# Interface mutations in a nanobody designed against a Thalassovita TetR-family protein

The target is a bacterial regulatory protein of the TetR family from Thalassovita.

Target sequence: MPEDAAIQQILPRKEPVQERSRKRFERILEEATGLIDAQGVDAVAMKEIAAAAEISIASLYQYFPDKAAIIATLADRFYREGQTCVQSLFATVADAASFEAAMLEMVDSYYGCFLEMPGAFAIWQATQADRRLQLLDEEDCALHVQTVQAAMLRTHPDADSQWVAEAEVMAKLFVGAIAGAVRAAVALPEDEARDLLNLCKTRMLRPAIRASLAA

Starting nanobody, numbered sequentially along the chain: QVQLVESGGGSVQPGESLRLSCQASGRLDDRFTVAWYRQAPGKQRELVARILPGGLTIYGDSAWGRFTISRDNTRNTVYLQMTSLNVEDTAVYYCNGILLPGRRYLSLSRYWGRGTQVTVSS

Predicted starting complex, target first:
Amino acid sequence: MPEDAAIQQILPRKEPVQERSRKRFERILEEATGLIDAQGVDAVAMKEIAAAAEISIASLYQYFPDKAAIIATLADRFYREGQTCVQSLFATVADAASFEAAMLEMVDSYYGCFLEMPGAFAIWQATQADRRLQLLDEEDCALHVQTVQAAMLRTHPDADSQWVAEAEVMAKLFVGAIAGAVRAAVALPEDEARDLLNLCKTRMLRPAIRASLAA
Amino acid sequence: QVQLVESGGGSVQPGESLRLSCQASGRLDDRFTVAWYRQAPGKQRELVARILPGGLTIYGDSAWGRFTISRDNTRNTVYLQMTSLNVEDTAVYYCNGILLPGRRYLSLSRYWGRGTQVTVSS
């Protein structure tokens, strides 16, 4: 129809094949997230995901070869968002006071992500337990350590090599402590979680941060 | 220090295929994750695909279903097979490598190639 061709030149072109496939890809991830949030990773089967996404099991396998690929995709997205957030928290750190503030904010931001994102804790647990997914978690931790270490170095621009080496180890300890505290907090009722995280910040992190930066 | 060199870019017509290669100067071992990113003019760099040492693959939204990432550790090479290309795939494609810290290394190492241009036009 010639009028349809003229209309296409004025209006946005029809949705490309890759956009329709992208929307189905996103639907699969959304439905998988809901199932994981409700049942945990181990209890979710590929057949259930296909049913929830309203596609055939054969069609689901065209998008993802197995459940690990779905979880890896979800985990990678979650970790990438967190990496951007943490980098922003530390972007302007230049002295001991701003470093301490960013570290304490990282605790609250980490905890908030697990509360606000469906399935995030279950997905994080899966990366802790599955050897094929552990590299994603290791990468995420290493990137956080790099961000924290760089911020520490900015507070001491004239530090000697011994201080620099200790800062790397301390950055790893700080990131690990925050991750461990948040993991413990998410498993608790809200009021107990708040108490745990407040003690983590005031009695564990703050004193250790001040000791590390005073040296 | 690892160097990453991309090749295989070029100009193609919509619907055609291209295969990109990323050659690493060092060994692709069990701690080395490789990814393809792309950046179109005026846009932010975006993930195309990642491949972990154990073969697990992750695809970005725009690459899913049309692109396949693979790695050949014996040749220290990672490939991106692109099919059903369209104008919106026009970008510079970058190889990215992340070497995870081992037991003796605490620092993560990140490497970027210089990029290879892919142009899709009729």
């Amino acid at each position: 129809m010639p009028e349809d061709a003229a209309i296409q030149q004025i209006l946005p072109r029809k949705e490309p094949v890759q956009e329709r496939s992208r929307k189905r890809f996103e639907r699969i991830l959304e439905e998988a997230t809901g199932l994981i949030d409700a049942q945990g990773v181990d209890a979710v089967a590929m057949k259930e995901i296909a049913a929830a996404a309203e596609i055939s099991i054969a069609s689901l396998y065209q998008y993802f070869p197995d459940k690990a690929a779905i979880i890896a995709t979800l985990a990678d997205r979650f970790y990438r968002e967190g990496q951007t957030c943490v980098q922003s928290l530390f972007a302007t750190v230049a002295d001991a006071a701003s470093f301490e503030a960013a570290m304490l904010e990282m605790v609250d931001s980490y905890y908030g992500c697990f509360l606000e994102m469906p399935g995030a804790f279950a997905i994080w647990q899966a990366t802790q337990a599955d050897r094929r997914l552990q590299l994603l978690d290791e990468e995420d931790c290493a990137l956080h350590v790099q961000t924290v270490q760089a911020a520490m170095l900015r507070t001491h621009p004239d530090a000697d090599s011994q201080w620099v080496a200790e800062a790397e180890v301390m950055a790893k300890l700080f990131v690990g402590a925050i991750a461990g505290a948040v993991r413990a907090a998410v498993a608790l009722p809200e009021d107990e979680a708040r108490d745990l995280l407040n003690l983590c910040k005031t009695r564990m992190l703050r004193p250790a941060i001040r000791a590390s930066l005073a040296a | 220090q690892v160097q990453l060199v991309e090749s295989g870019g070029g100009s193609v017509q919509p619907g055609e295929s291209l295969r990109l290669s990323c050659q690493a100067s060092g060994r692709l071992d069990d701690r080395f994750t490789v990814a393809w990113y792309r950046q179109a003019p005026g846009k932010q760099r975006e993930l195309v695909a990642r491949i972990l040492p154990g073969g697990l693959t992750i695809y970005g939204d725009s690459a899913w279903g049309r692109f396949t990432i693979s790695r050949d550790n014996t040749r220290n090479t990672v490939y991106l097979q692109m099919t059903s290309l369209n104008v919106e795939d026009t970008a510079v494609y970058y190889c990215n490598g992340i070497l995870l810290p081992g037991r003796r290394y605490l620092s993560l190492s990140r490497y970027w190639g210089r990029g290879t241009q892919v142009t899709v036009s009729s």

All structures and binding changes described here are computational predictions rather than measurements.

## 1. R31V and R50S

Binder Arg31, in CDR1, forms a salt bridge with target Glu138. Binder Arg50, in CDR2, pairs with target Asp76 and Glu139, close to the like-charged Arg80. The binder bearing R31V and R50S is predicted to engage the target far less tightly than the starting design, which serves as the reference until a variant surpasses it. No reliable pose emerges. Removing positive charge opposite an acidic surface is a plausible cause, although the mutations cannot be judged separately.

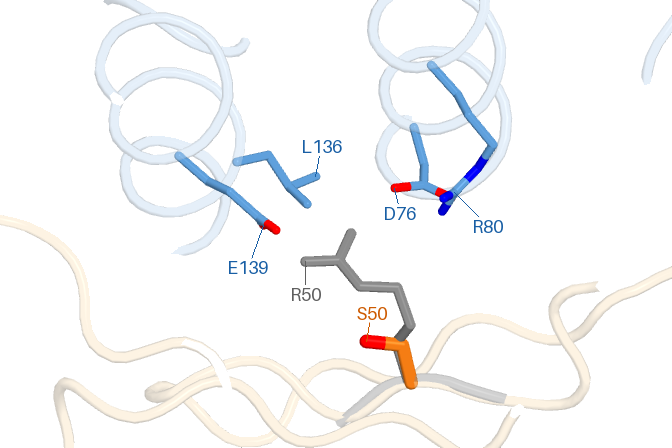
R50S laid onto the reference pose, with the old side chain gray, the new one orange, and target Asp76, Arg80, Leu136 and Glu139 blue. These views use one predicted model apiece and draw its polar contacts as dashes; the discussion ignores those that don't recur across predictions.

## 2. R50Y and I98V

This variant makes binder Arg50 aromatic and shortens CDR3 Ile98, both of which contact target Glu139. In silico, its affinity declines sharply relative to the reference, and its placement on the target is uncertain. Tyrosine cannot reproduce the arginine's salt bridges, which probably matters more than the methyl group lost at position 98.

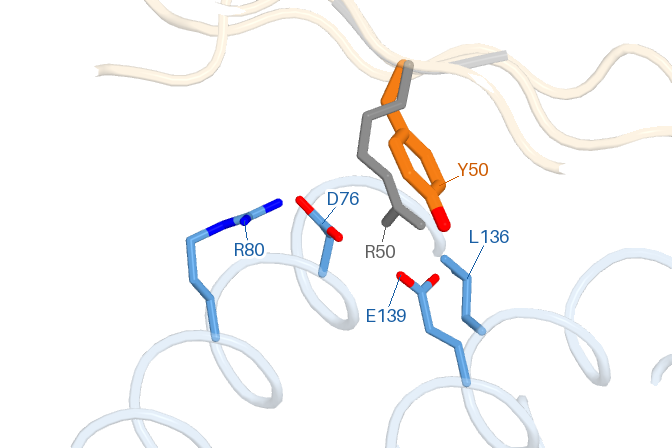
R50Y overlaid on the reference pose beside target Asp76, Arg80 and Glu139.

## 3. R50Y and L106T

The same replacement of binder Arg50 accompanies a threonine at CDR3 Leu106, which rests against target Glu168. The binder with both mutations is expected to bind far less avidly than the reference. Again there is no dependable pose. R50Y is common to this variant and the previous one, making it the likelier cause, though it is never tested alone.

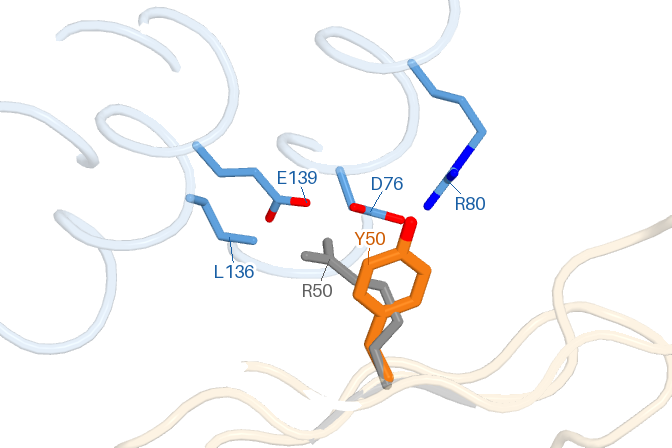
R50Y placed on the reference pose among target Asp76, Arg80, Leu136 and Glu139.

## 4. L100A and L106S

Two binder CDR3 leucines shrink: Leu100, which packs against target Leu135, Glu138 and Glu139, and Leu106, beside target Glu168. Predicted binding is essentially unchanged, and the reference stays. Ala100 only grazes target Glu138, and Ser106 target Ala142. The pose shifts, and binder Arg31 loses its salt bridge, while binder Arg104 pairs with target Asp137 and, with binder Tyr105, meets target Cys141. These gains may offset the losses.

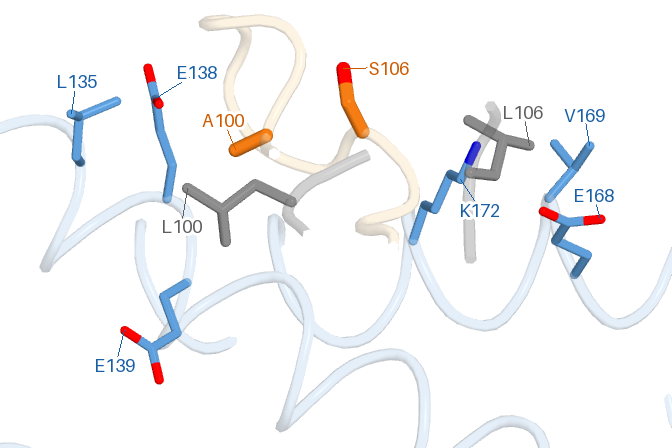
L100A and L106S with target Leu135, Glu138, Glu139 and Glu168.

## 5. R50K and L56E

Lysine keeps the charge of binder Arg50 opposite target Asp76 and Glu139. Glutamate replaces CDR2 Leu56, which lies against target Ala68, Ala72, Arg132 and Leu133. The modelled binder engages the target far less tightly than the reference does and cannot be positioned with confidence. Burying a carboxylate in a largely nonpolar patch is probably costly, and lysine's shorter reach may contribute.

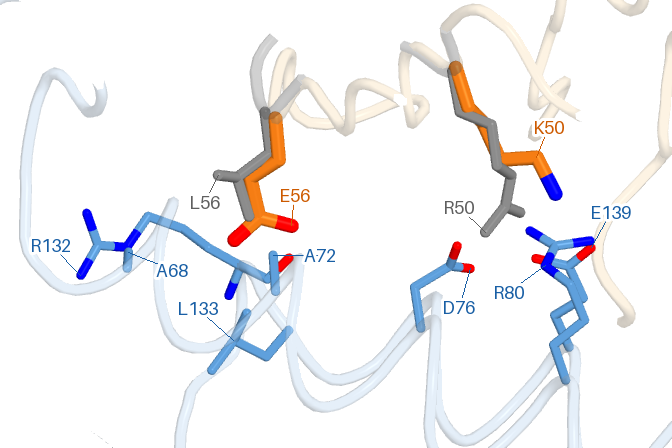
L56E and R50K laid onto the reference pose near target Ala68, Ala72, Asp76, Leu133 and Glu139.

## 6. D30E and I98T

Binder Asp30, in CDR1, just brushes target Leu135, while binder Ile98 packs against target Glu139. The variant's computed affinity is on par with the reference, and neither mutation is kept. Glu30 remains peripheral, Thr98 makes only slight contact with target Glu139, and binder Arg66 leaves target Gln18. Position 98 apparently tolerates a smaller, branched side chain.

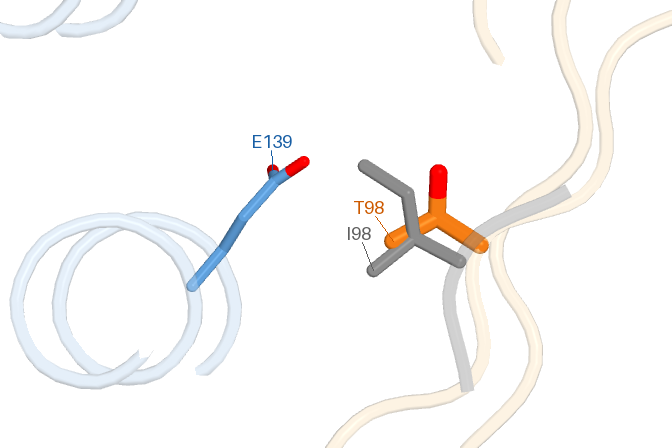
I98T beside target Glu139.

## 7. R31M, L56A and Y59F

These mutations remove the charge of binder Arg31 opposite target Glu138, trim binder Leu56 in its nonpolar patch, and take the hydroxyl from CDR2 Tyr59, which skims target Phe25. The binder is expected to bind about as avidly as the reference, which is retained.

Met31 has no persistent partner, and Ala56 scarcely reaches target Arg132 and Leu133. Phe59, however, packs against target Phe25, Phe64 and Pro65, with a backbone hydrogen bond to Thr73. Binder Arg103 takes over the salt bridge to target Glu138. These contacts may compensate for packing lost at binder Leu52 and position 56.

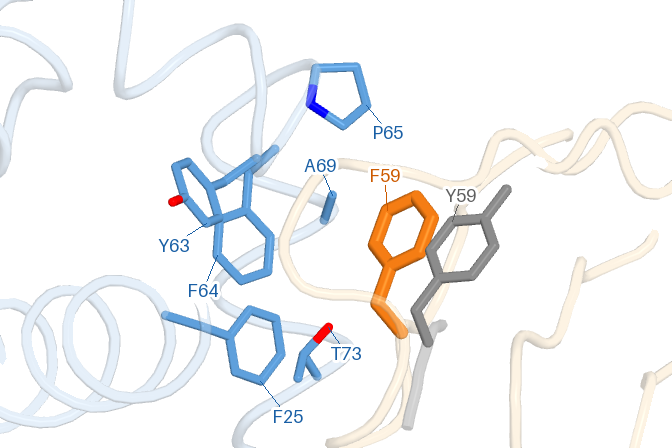
Y59F with target Phe25, Phe64, Pro65 and Thr73.

## 8. T33S and P101S

Binder Thr33, in CDR1, has no stable target contact, whereas CDR3 Pro101 rests on target Ala142. Predicted binding is impaired. Neither serine holds a contact, and binder Ser107 loses its backbone hydrogen bond to target Glu168. A small polar residue at 101 might alter the loop's conformation, but an effect of T33S cannot be excluded.

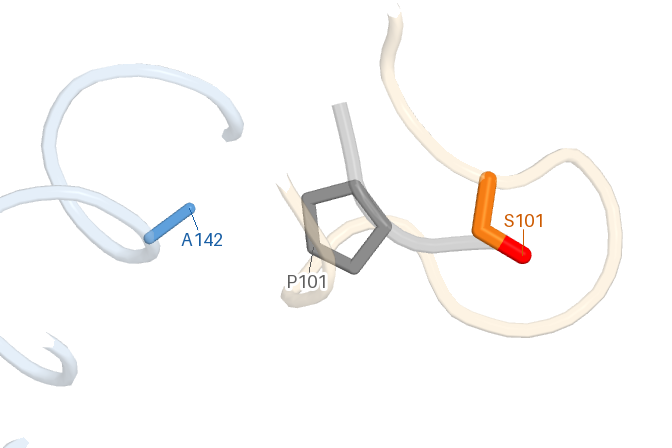
P101S next to target Ala142.

## 9. L106N and S107K

Both binder residues face target Glu168, Leu106 through packing and Ser107 through backbone and side-chain hydrogen bonds. The binder bearing L106N and S107K is predicted to engage the target about as tightly as the reference does, and is not carried forward. Asn106 lightly touches target Lys172, and Lys107 grazes target Glu168 without forming a salt bridge. The original contacts here seem to contribute only modestly.

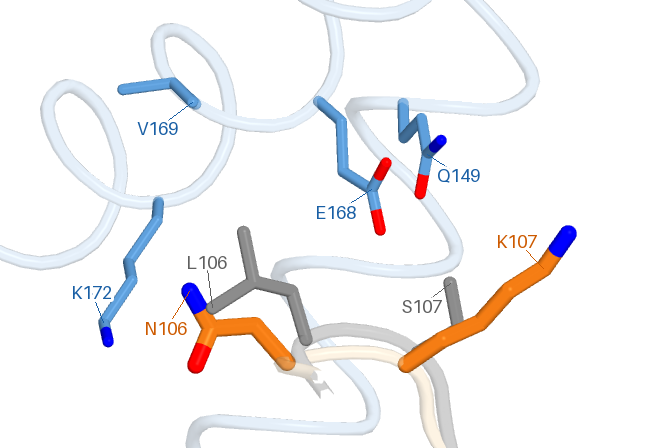
L106N and S107K near target Gln149, Glu168, Val169 and Lys172.

## 10. L100S and L106K

Polar residues replace binder Leu100, against target Leu135, Glu138 and Glu139, and binder Leu106, against target Glu168. In silico, affinity declines relative to the reference. Ser100 keeps marginal contact with target Glu139, as does Lys106 with target Glu168 and Lys172. Binder Leu52, Arg66 and Ser107 also lose contacts. Unlike variant 4, this one gains nothing elsewhere, which may explain the difference.

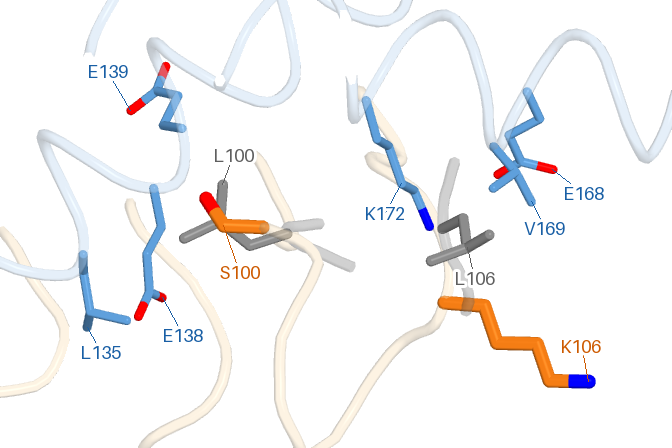
L100S and L106K with target Leu135, Glu138, Glu139, Glu168 and Lys172.

## 11. L56R, L100E and L106F

Three binder leucines change: Leu56 in the patch bordered by target Arg132, Leu100 beside target Glu138 and Glu139, and Leu106 at target Glu168. The model indicates that this binder should bind far less avidly than the reference. It yields no trustworthy pose. Arg56 and Glu100 would each approach target residues of like charge, so repulsion at either site is a reasonable explanation.

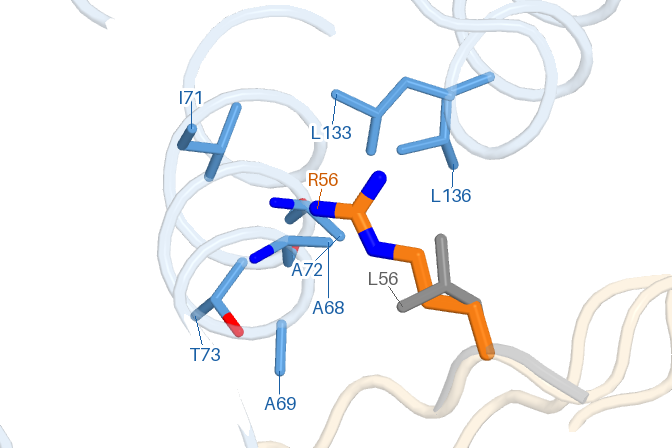
L56R superimposed on the reference pose amid target Ala68, Ala72, Leu133 and Leu136.

## 12. Y59F, L106F and L108A

Binder Tyr59 skims target Phe25, and binder Leu106 meets target Glu168. CDR3 Leu108 packs against target Ala142 and Leu143, with a backbone hydrogen bond to Gln146. Predicted binding is improved, and this variant becomes the reference.

Phe106 spreads across target Glu168, Val169 and Lys172 and makes a backbone hydrogen bond to Glu168. Ala108 keeps the leucine's packing partners and bonds backbone to backbone with target Ala142. Phe59 only brushes target Phe25 and Thr73. Elsewhere, binder Thr33 gains a hydrogen bond to target Glu139, and binder Ile98 reaches target Leu143. A broader side chain at 106 and a smaller one at 108 may together seat CDR3 more closely.

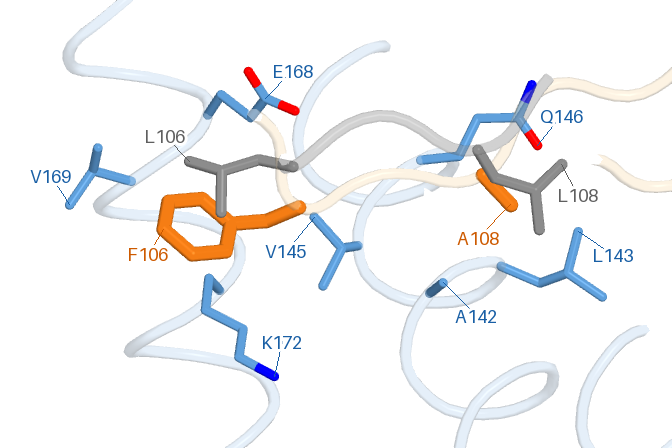
L106F and L108A with target Ala142, Leu143, Gln146, Glu168, Val169 and Lys172.

## 13. Y105S and A108E

In the new reference, CDR3 Tyr105 packs against target Glu168, and binder Ala108 sits on target Ala142 and Leu143. The binder bearing Y105S and A108E is predicted to engage the target far less tightly. Ser105 has no lasting contact, and Glu108 retains only packing on target Ala142. Binder Thr33, Ile98 and Pro101 lose contacts, although binder Phe106 gains a backbone hydrogen bond to target Lys172. A charged residue at 108 probably suits this nonpolar spot poorly, and losing the tyrosine may add to the cost.

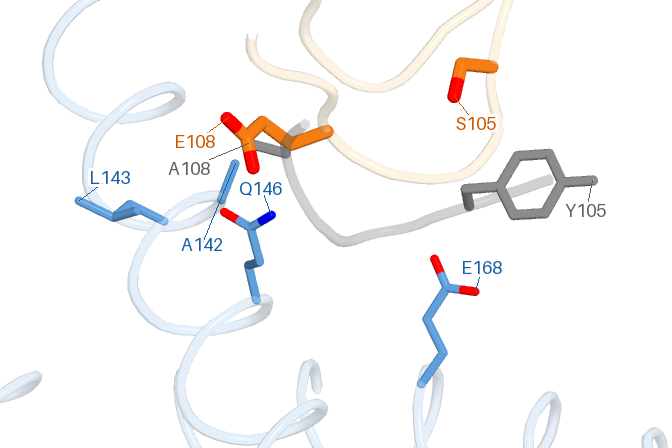
A108E and Y105S beside target Ala142, Leu143, Gln146 and Glu168.

## 14. R31G and P101L

Glycine replaces binder Arg31, the partner of target Glu138, and leucine replaces binder Pro101, on target Ala142. Computed affinity improves over the reference, and both mutations are carried forward.

Neither new residue contacts the target steadily. The pose shifts, bringing binder Leu56, Ile58 and Phe59 against target Ala68, Thr73 and Phe25, respectively, while binder Asp61 and Tyr105 give up packing. Local contacts do not explain the gain, but greater backbone freedom in CDR1 and CDR3 may let CDR2 settle better.

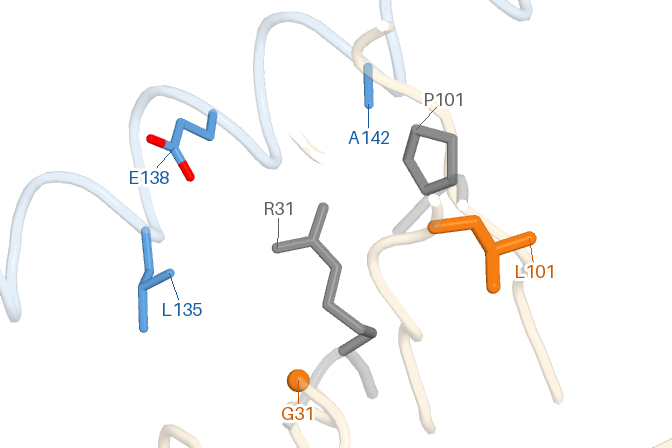
R31G and P101L with target Leu135, Glu138 and Ala142.

## 15. R50K and I98V

Conservative mutations alter binder Arg50, paired with target Asp76 and Glu139, and binder Ile98, packed against that same glutamate. The binder is expected to bind about as avidly as the reference, which stays in place. Lys50 keeps the salt bridge to target Asp76 alone, and Val98 still contacts target Glu139. Although the background differs, this tolerance points toward R50Y and L56E as the main liabilities in variants 2 and 5.

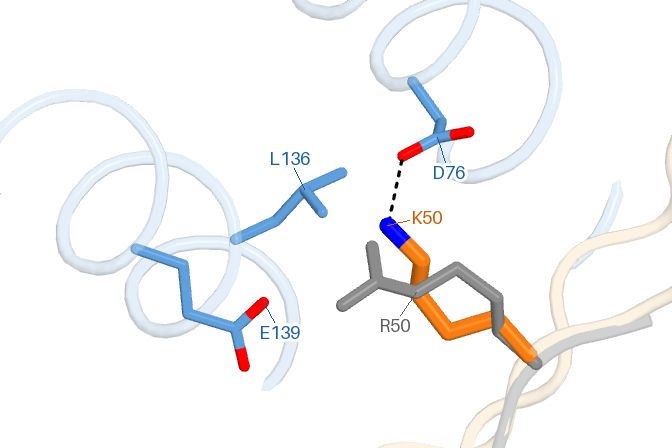
R50K near target Asp76, Leu136 and Glu139.

## 16. Y105P and S107L

Binder Tyr105 now makes a backbone hydrogen bond to target Lys172, while binder Ser107 lies loosely by target Ala142, Glu168 and Lys172. Modelled binding is improved, making this variant the reference.

Pro105 preserves the hydrogen bond and adds packing on target Lys172, and Leu107 lies against target Glu168 and Lys172. Binder Arg104 forms a salt bridge with target Glu138, which binder Phe106 now also contacts, while binder Pro53 and Leu100 lose some packing. The new side chains plausibly cover the aliphatic stems of charged target residues, and proline may also stiffen the loop.

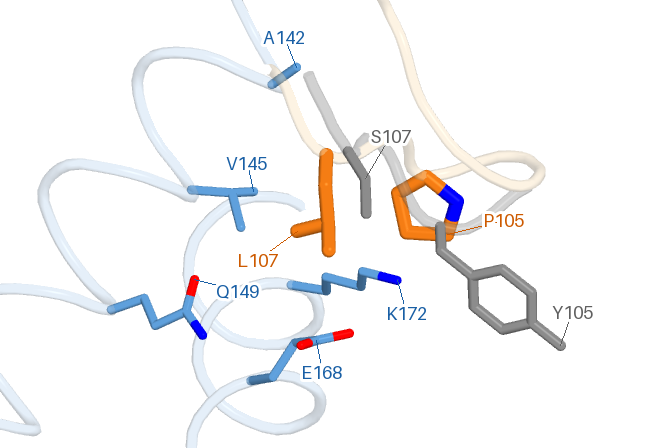
S107L and Y105P with target Ala142, Val145, Gln149, Glu168 and Lys172.

## 17. R50Q, L52Y and I58L

All three positions lie in the binder's CDR2. Arg50 pairs with target Asp76 and Glu139, Leu52 touches target Leu136, and Ile58 packs against target Ala72, Asp76 and Leu136. In silico, affinity declines steeply relative to the reference.

Gln50 offers only a hydrogen bond to target Arg80. Tyr52 keeps contact with target Leu136, but Leu58 loses it. The pose shifts, pulling binder Leu56 off target Ala68, Ala72 and Leu133. The result fits a need for positive charge at 50, though the altered shapes at 52 and 58 may share responsibility.

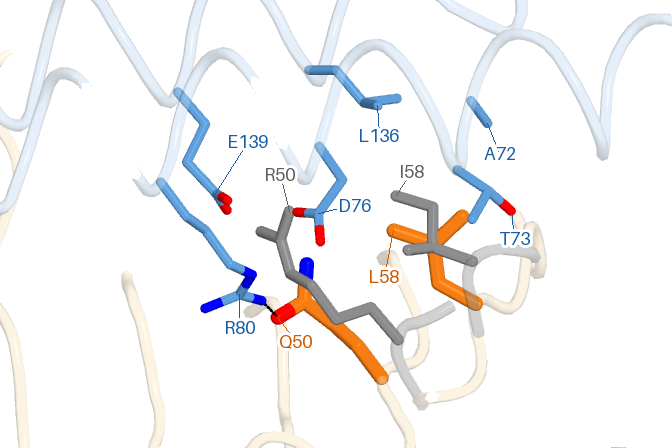
I58L and R50Q among target Ala72, Asp76, Arg80, Leu136 and Glu139.

## 18. I98Y, F106L and A108P

In the binder's CDR3, Ile98 contacts target Glu139 and Leu143, and Phe106 contacts target Glu138. Binder Ala108 rests on target Ala142 and Leu143, with a backbone hydrogen bond to Gln146. The binder with these mutations is predicted to bind far less avidly than the reference.

Tyr98 and Pro108 both lose target Leu143, and the bond to target Gln146 disappears. Leu106 moves to target Glu168, Val169 and Lys172. Binder Thr33 and Arg104 lose their polar contacts, although binder Arg110 gains a salt bridge to target Glu139. Bulk at 98, or proline's constrained backbone and missing amide hydrogen at 108, may unseat the loop.

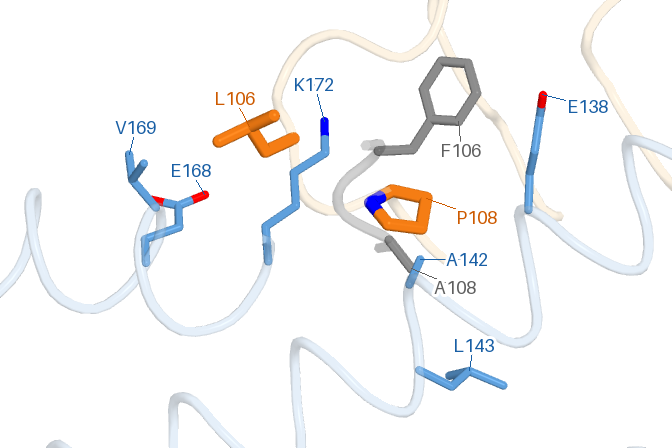
F106L and A108P with target Glu138, Ala142, Leu143, Glu168 and Lys172.

## Final design and target preferences

The best design is variant 16, which carries R31G, Y59F, P101L, Y105P, L106F, S107L and L108A. Its predicted binding is far better than that of the starting nanobody, and its interface is modelled with confidence.

Final sequence: QVQLVESGGGSVQPGESLRLSCQASGRLDDGFTVAWYRQAPGKQRELVARILPGGLTIFGDSAWGRFTISRDNTRNTVYLQMTSLNVEDTAVYYCNGILLLGRRPFLASRYWGRGTQVTVSS

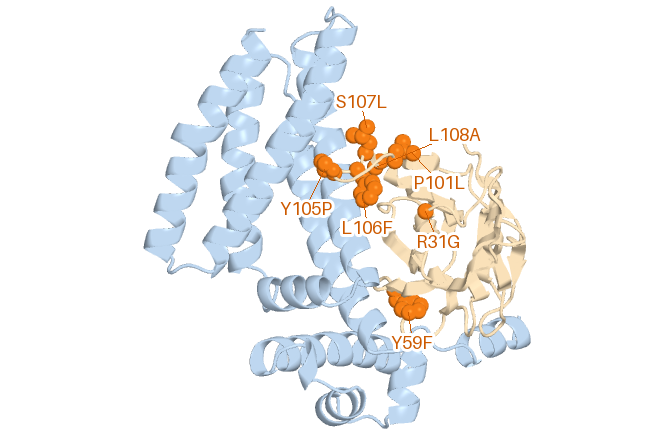
The final complex, with the target pale blue, the binder pale orange, and side chains that differ from the start as orange spheres.

The predictions favor a positive charge at binder position 50, facing target Asp76 and Glu139. Arginine reaches both, and lysine can suffice. Around it, they favor keeping the binder's aliphatic Leu52, Leu56 and Ile58 over target Ala68, Ala72, Leu133 and Leu136. Binder Phe59 and framework Trp64 supply aromatic packing at target Phe25, although Trp64 is never varied.

In CDR3, the favored combination has a branched residue of modest size at 98 and alanine at 108 against target Ala142 and Leu143. Nonpolar residues at binder positions 105 to 107 cover target Glu138, Glu168 and Lys172. Binder Arg31 appears dispensable, and a CDR3 arginine can pair with target Glu138 instead.

Because the mutations come in groups, these preferences remain inferences. The predictions argue against a neutral residue at binder position 50, charge at 56, an acid at 100, a bulky aromatic at 98, and glutamate or proline at 108.